# Editing a nanobody against a ubiquitin-like domain

The site on this ubiquitin-like domain-containing protein from Blenniiformes poses a mixed chemical problem. Its strands expose hydrophobic and polar side chains together, while a neighbouring loop places positive and negative charges side by side. A binder has to cover the greasy patches without stranding the polar groups.

Target: LGKYIVIVYGVNKEKMTIDVCDAENELKKVTLNQLKQKIARRLPGNGESAMTDMKLIFAGERLEGDKPLSEYGLVHRSTIQLVMTLDGGLTT

Starting nanobody: QVQLQESGGGLVQAGGSLRLSCAASGSISKYLVMGWYRQAPGKQREFVAISLRRQTAYAGSVKGRFTISRDNAKNTVYLQMNSLEPEDTAVYYCNVFEGRDLYWGQGTQVTVSA

Folding the sequences together gives this model.
Amino acid sequence: LGKYIVIVYGVNKEKMTIDVCDAENELKKVTLNQLKQKIARRLPGNGESAMTDMKLIFAGERLEGDKPLSEYGLVHRSTIQLVMTLDGGLTT
Amino acid sequence: QVQLQESGGGLVQAGGSLRLSCAASGSISKYLVMGWYRQAPGKQREFVAISLRRQTAYAGSVKGRFTISRDNAKNTVYLQMNSLEPEDTAVYYCNVFEGRDLYWGQGTQVTVSA
């Protein structure tokens, strides 16, 4: 209790619960790259490689940049989809 | 509360084409994200393609050969698979990320013979 989390869906049916911070107002301090680092620690392989292939999707949009999580509208128990593109990239 | 209906799989020779479809129904929000994954025997499920509202993405192994598209009015996603190779043989799953939940289809078999 007291931990603020996001829920991350990867390629399997199981989901990851990622501890983000201890207070909701600290979502103004935790950045997207810090969240990606937390997720990467739960993945097999090289953390740097995972960071470059990792795309996070929230509310139908890819999260871009390196802003505090609150600026993307993330709150306690927000759900995120993880996509590992492995050199495929996104097309606009 | 979201239902997925996949179709379009089958047996095809190398170099051939198939088109998969996946229709989502039920409690649908504006945040609907649709994609395709695949799983070959003895392997982990892997990403193939995903359709966001304004972007698409592909795994490197299929880029240039596969095309994802969608019909938002029908909440349906398609996967056009061209230049198929035996290594593309797998069960293909669509998934839908709707709001707070990820839903998976039951899968459709694609078999590519040499």

All structures and binding effects here are predicted by computation, and none is measured. Residues are numbered sequentially along each chain, not by an antibody scheme, and belong to the nanobody unless marked as the target's. Each candidate is built on and compared with the baseline, the best design so far.

## Q55E + L102P

Gln55 in CDR2 hydrogen-bonds to target Glu64, and Leu102 in CDR3 rests against target Tyr9. The candidate ranks higher and becomes the baseline. Glu55 forms a salt bridge with target Arg62, Pro102 keeps the tyrosine contact, and Arg53 gains a backbone hydrogen bond to target Gly60. The new charge pair may outweigh repulsion from target Glu64, though either edit could be responsible.

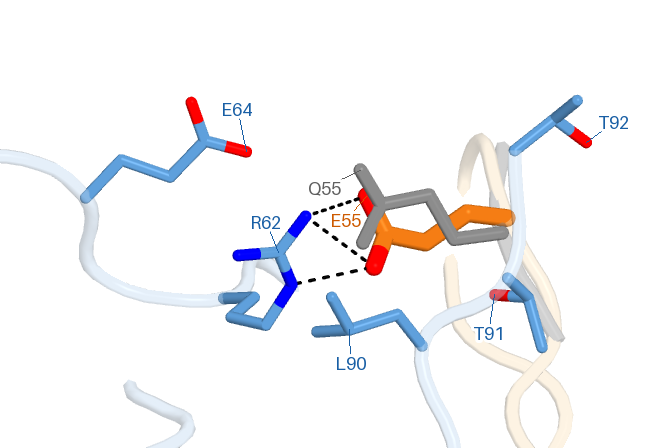
Q55E near target Arg62 and Glu64, with the old side chain gray, the new one orange and target residues blue. Here and below, any dashes link polar atoms that lie close in one sampled model; some don't hold up in repeat predictions, and the text doesn't count them.

## T56P + Y58L

In CDR2, Thr56 now has no lasting contact, and Tyr58 only grazes target Thr85. The pair is predicted to weaken binding greatly. Neither replacement gains a partner, and Glu55 stops lying against target Arg62. Proline may distort the loop, or the tyrosine may support its shape.

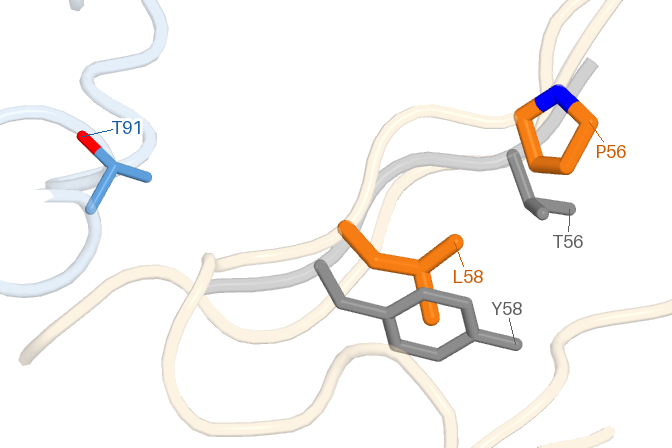
T56P and Y58L, with target Thr91.

## T56V + F97H

Thr56 is free of the target, whereas Phe97 in CDR3 lies across target Tyr9, Thr79 and Gln81. The ranking hardly moves, so the baseline stays. Val56 also finds no partner. His97 loses target Thr79 but hydrogen-bonds to target Gln81, plausibly an even trade.

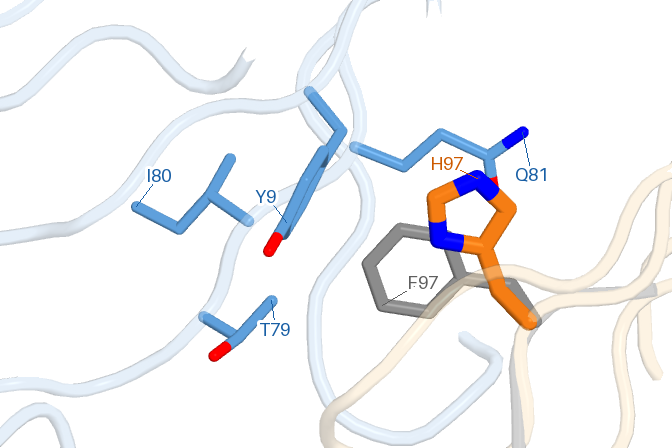
F97H among target Tyr9, Thr79, Ile80 and Gln81.

## E55P + R100N

Glu55 holds the salt bridge to target Arg62, while Arg100 in CDR3 skims target Tyr9, Arg77 and Thr79. This candidate comes out far behind in the prediction. Asn100 settles against target Thr79, but Pro55 makes no lasting contact, and Phe97 loses target Thr79. The missing salt bridge and a constrained backbone are likely costs.

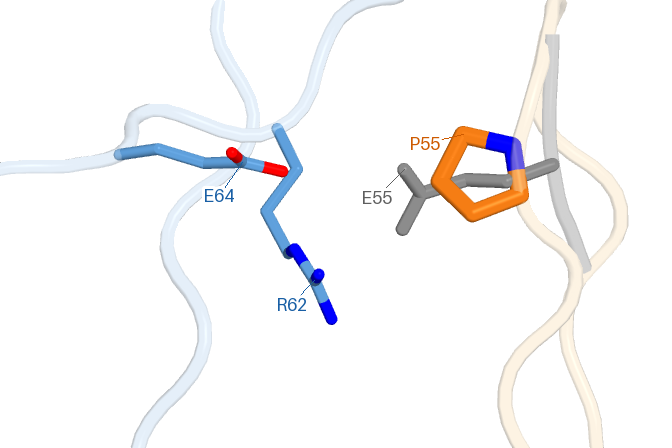
E55P beside target Arg62 and Glu64.

## L52I + R53K

In CDR2, Leu52 contacts target Ile57 and Arg62, and Arg53 lies along target Gly60 and Glu61. Predicted binding is essentially unchanged, and the baseline stands. Ile52 additionally reaches target Gly60 and Glu61, and Lys53 adds a hydrogen bond to the backbone of target Ala59. These conservative swaps probably preserve the fit without improving it.

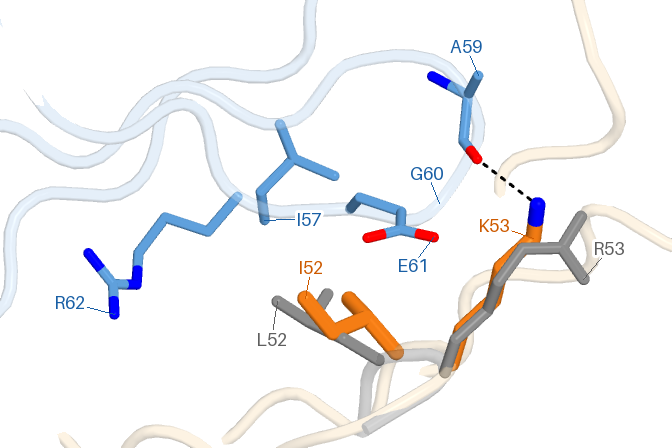
L52I and R53K, with target Ile57 and the Ala59–Arg62 stretch.

## Y31R + F97V

Tyr31 in CDR1 covers target Ala59, and Phe97 spans target Tyr9, Thr79 and Gln81. The modelled interaction gets weaker. Arg31 only brushes the target loop, Val97 retains just target Tyr9, and CDR2 loses bonds to target Gly60 and Glu61. Removing both rings may leave too little surface in contact.

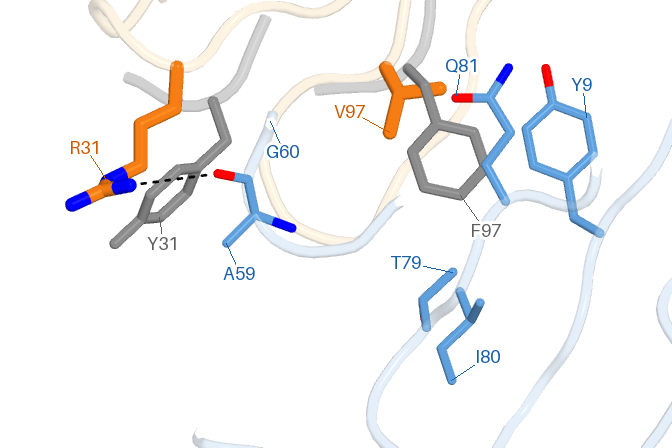
Y31R and F97V, with target Ala59, Gly60, Tyr9 and Gln81.

## R53I

Arg53 lies against target Gly60 and Glu61, with a backbone hydrogen bond to the glycine. The candidate ranks about level and is not kept. Ile53 loses the glutamate contact but preserves the backbone bond, which may explain why such a different side chain is tolerated.

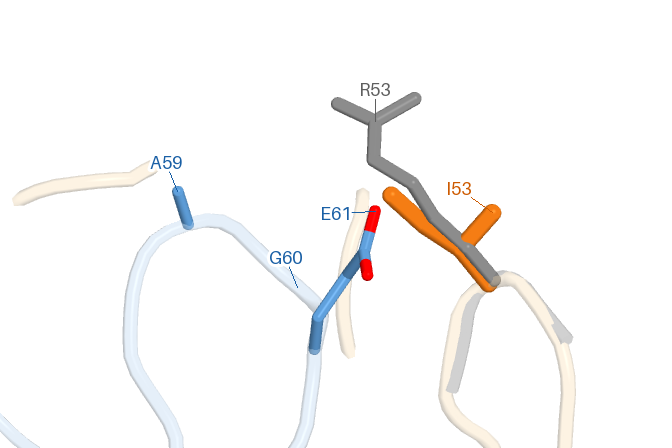
R53I near target Ala59, Gly60 and Glu61.

## A57I

Ala57 in CDR2 has no persistent partner in the baseline. The edit is predicted to strengthen binding and is carried forward. Ile57 lightly touches target Lys55, Arg62 and Thr85, while Ile50 now meets the target's own Ile57. The larger hydrophobic side chain probably fills spare room and helps seat its neighbours.

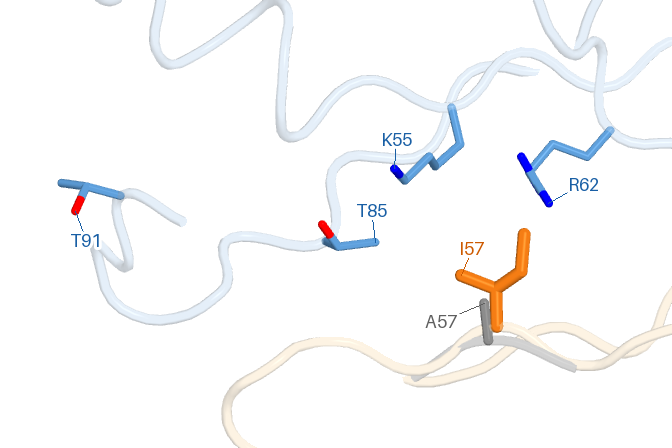
A57I among target Lys55, Arg62 and Thr85.

## G99D + P102M

Gly99 in CDR3 grazes target Thr79, and Pro102 sits against target Tyr9. The prediction shows no real difference, leaving the baseline in place. Asp99 remains peripheral, and Met102 extends to target Gln81. Elsewhere, Lys63 gains a salt bridge to target Asp87 and Leu32 loses target Ala59, so gains and losses may cancel.

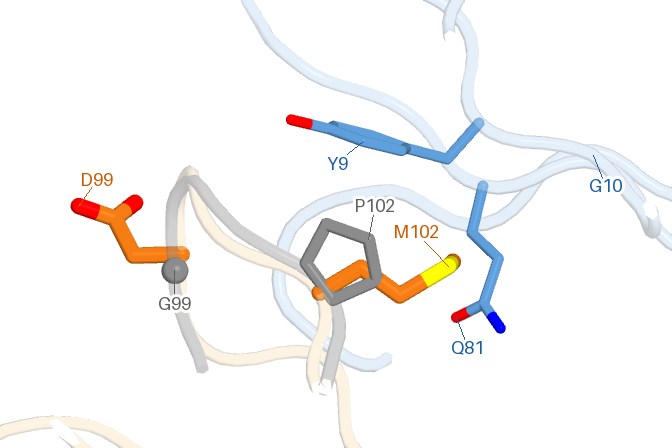
G99D and P102M, with target Tyr9, Gly10 and Gln81.

## S29T + V33S

In CDR1, Ser29 has no regular contact, and Val33 just reaches target Ile57, Gly60 and Gln81. The candidate comes out ahead in the prediction and is the new baseline. Ser33 hydrogen-bonds to target Gln81, which Tyr37 and Asn95 cease to do, and Phe97 loses target Tyr9. A small hydroxyl may suit the glutamine's amide better than valine does, although a contribution from Thr29, still without a partner, cannot be excluded.

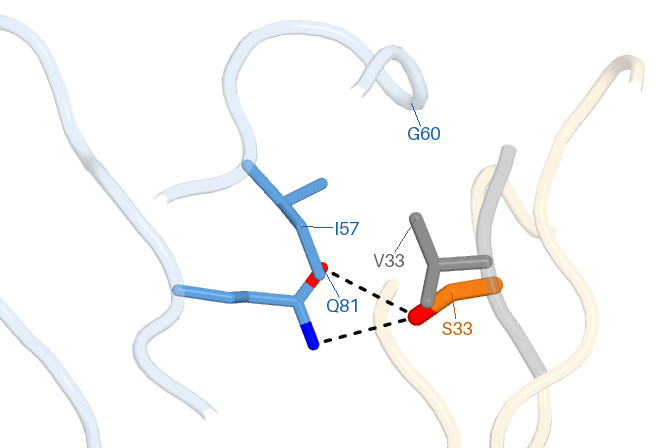
V33S near target Ile57, Gly60 and Gln81.

## E55Y + Y58L

Glu55 pairs with target Arg62, and Tyr58 brushes target Thr85 and Asp87. Together the edits are predicted to diminish binding sharply. Tyr55 only skims target Glu61 and Arg62, Leu58 stays marginal, and Arg53 loses its backbone bond. Breaking the salt bridge is a plausible cause, but Y58L has now appeared in two steep declines and may share the blame.

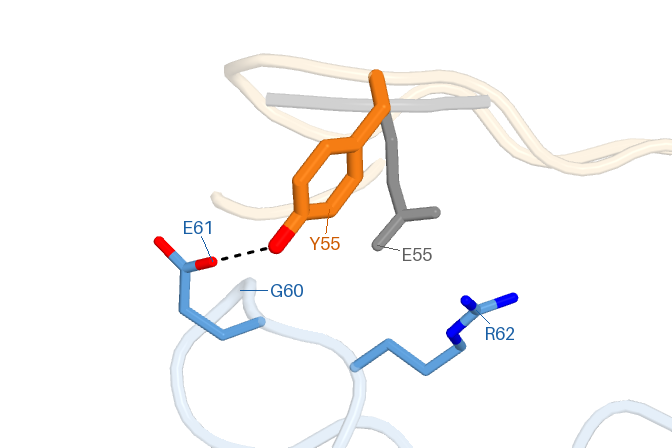
E55Y beside target Gly60, Glu61 and Arg62.

## R53I on the current baseline

Arg53 now makes a salt bridge with target Glu61 as well as its backbone bond to target Gly60. The ranking again stays about the same, and arginine is retained. Ile53 gives up the bridge but keeps its hold on the glycine. The charge may be dispensable because Arg54 also pairs with target Glu61.

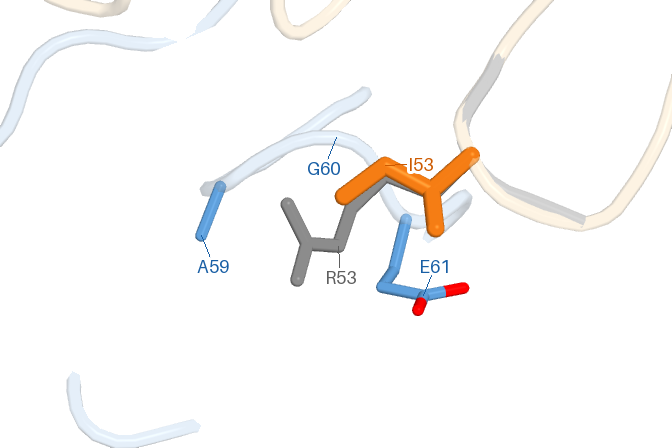
R53I with target Ala59, Gly60 and Glu61.

## P102Y

Pro102 contacts only target Tyr9. This candidate ranks lower. Tyr102 spreads over target Tyr9, Thr79 and Gln81, but Phe97 loses the glutamine and framework Arg45 loses target Val11. The bulky ring seems to compete for surface that Phe97 already covers.

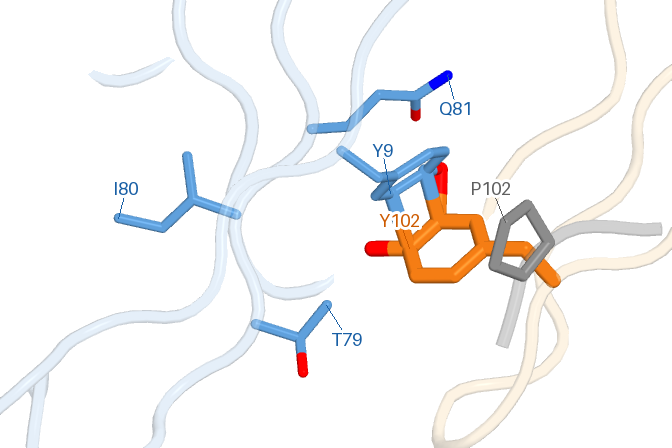
P102Y against target Tyr9, Thr79, Ile80 and Gln81.

## F97W + P102D

Phe97 rests on target Thr79 and Gln81, with Pro102 on target Tyr9. The pair is predicted to weaken binding. Trp97 touches all three, while Asp102 scarcely reaches the tyrosine. A carboxylate is probably a poor partner for that aromatic face, though tryptophan's bulk could also cost something.

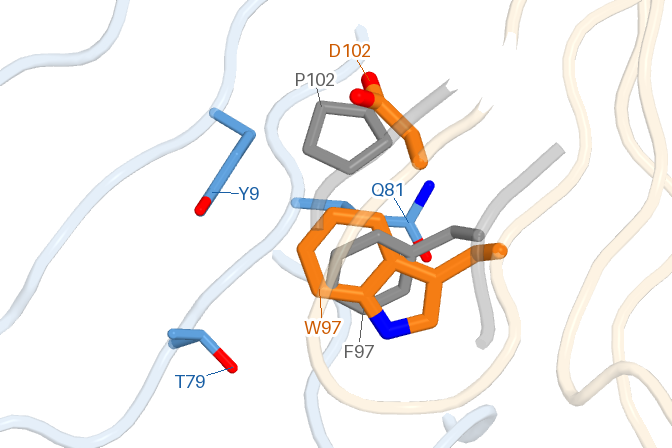
F97W and P102D, with target Tyr9, Thr79 and Gln81.

## N95D + R100D

In CDR3, Asn95 lightly touches target Gln81, and Arg100 skims target Tyr9 and Thr79. The candidate falls behind in the prediction. Asp95 stays marginal and Asp100 meets target Thr79, while Phe97 loses that threonine and Trp104 loses target Val11. Neither acid finds a positive partner, so the cost of shedding water may go unrepaid.

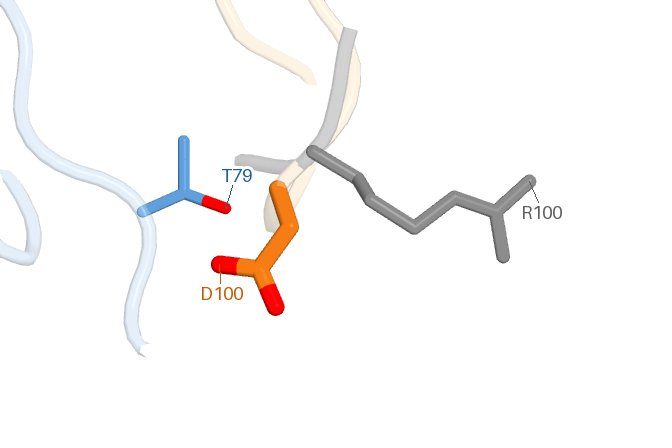
R100D next to target Thr79.

## F97G + R100Q

Phe97 covers target Thr79 and Gln81, and Arg100 lies at the edge of that patch. With these edits, the modelled interaction gets weaker. Gln100 gains a backbone hydrogen bond to target Thr79, but Gly97 has no lasting contact. Losing the ring probably uncovers the strand and loosens CDR3.

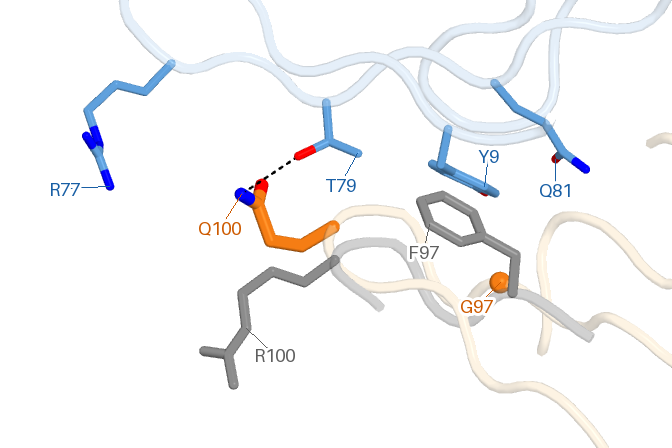
F97G and R100Q, with target Tyr9, Arg77, Thr79 and Gln81.

## I57L + F97I

Ile57 now leans on target Arg62, and Phe97 on target Thr79 and Gln81. The candidate ranks lower. Leu57 adds target Lys55, whereas Ile97 keeps only the glutamine. A branched side chain may cover this strand less well than a flat ring, but the edits are not tested separately.

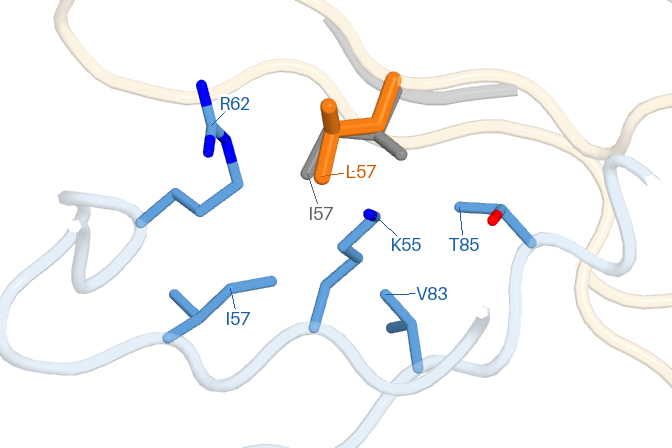
I57L among target Lys55, Ile57, Arg62, Val83 and Thr85.

## The resulting design

The best design carries S29T + V33S + Q55E + A57I + L102P. It ranks far higher than the starting nanobody, and its interface is predicted with confidence.

Final sequence: QVQLQESGGGLVQAGGSLRLSCAASGSITKYLSMGWYRQAPGKQREFVAISLRRETIYAGSVKGRFTISRDNAKNTVYLQMNSLEPEDTAVYYCNVFEGRDPYWGQGTQVTVSA

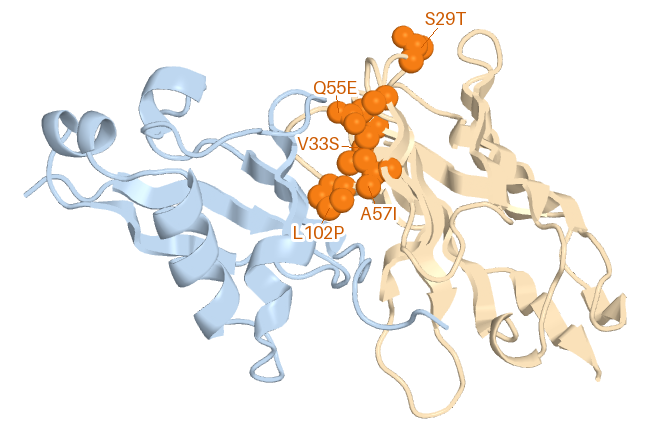
The final complex, with the target pale blue, the nanobody pale orange and the changed side chains as orange spheres.

## What this target wants

At the target's charged loop, the predictions favor Glu55 opposite target Arg62, with hydrophobic Ile57 alongside. Arg54 pairs with target Glu61, while position 53 tolerates varied side chains that preserve its backbone bond to target Gly60. Ile50 and Leu52 cover target Ile57.

On the strands, they favor a small hydrogen-bonding residue at 33 for target Gln81, a medium-sized ring at 97, and proline or methionine at 102 for target Tyr9. The unedited framework completes the interface: Tyr37, Arg45 and Trp104 surround target Val11, and Phe47 covers target Val83 and Thr85.

The predictions argue against tyrosine at 102. More tentatively, since these edits come in pairs, they disfavor proline at 55 or 56, replacing Glu55 or Tyr58, losing the ring at 97, and unpartnered acids at 95, 100 or 102. Extra contacts alone are not enough, especially when they displace existing ones.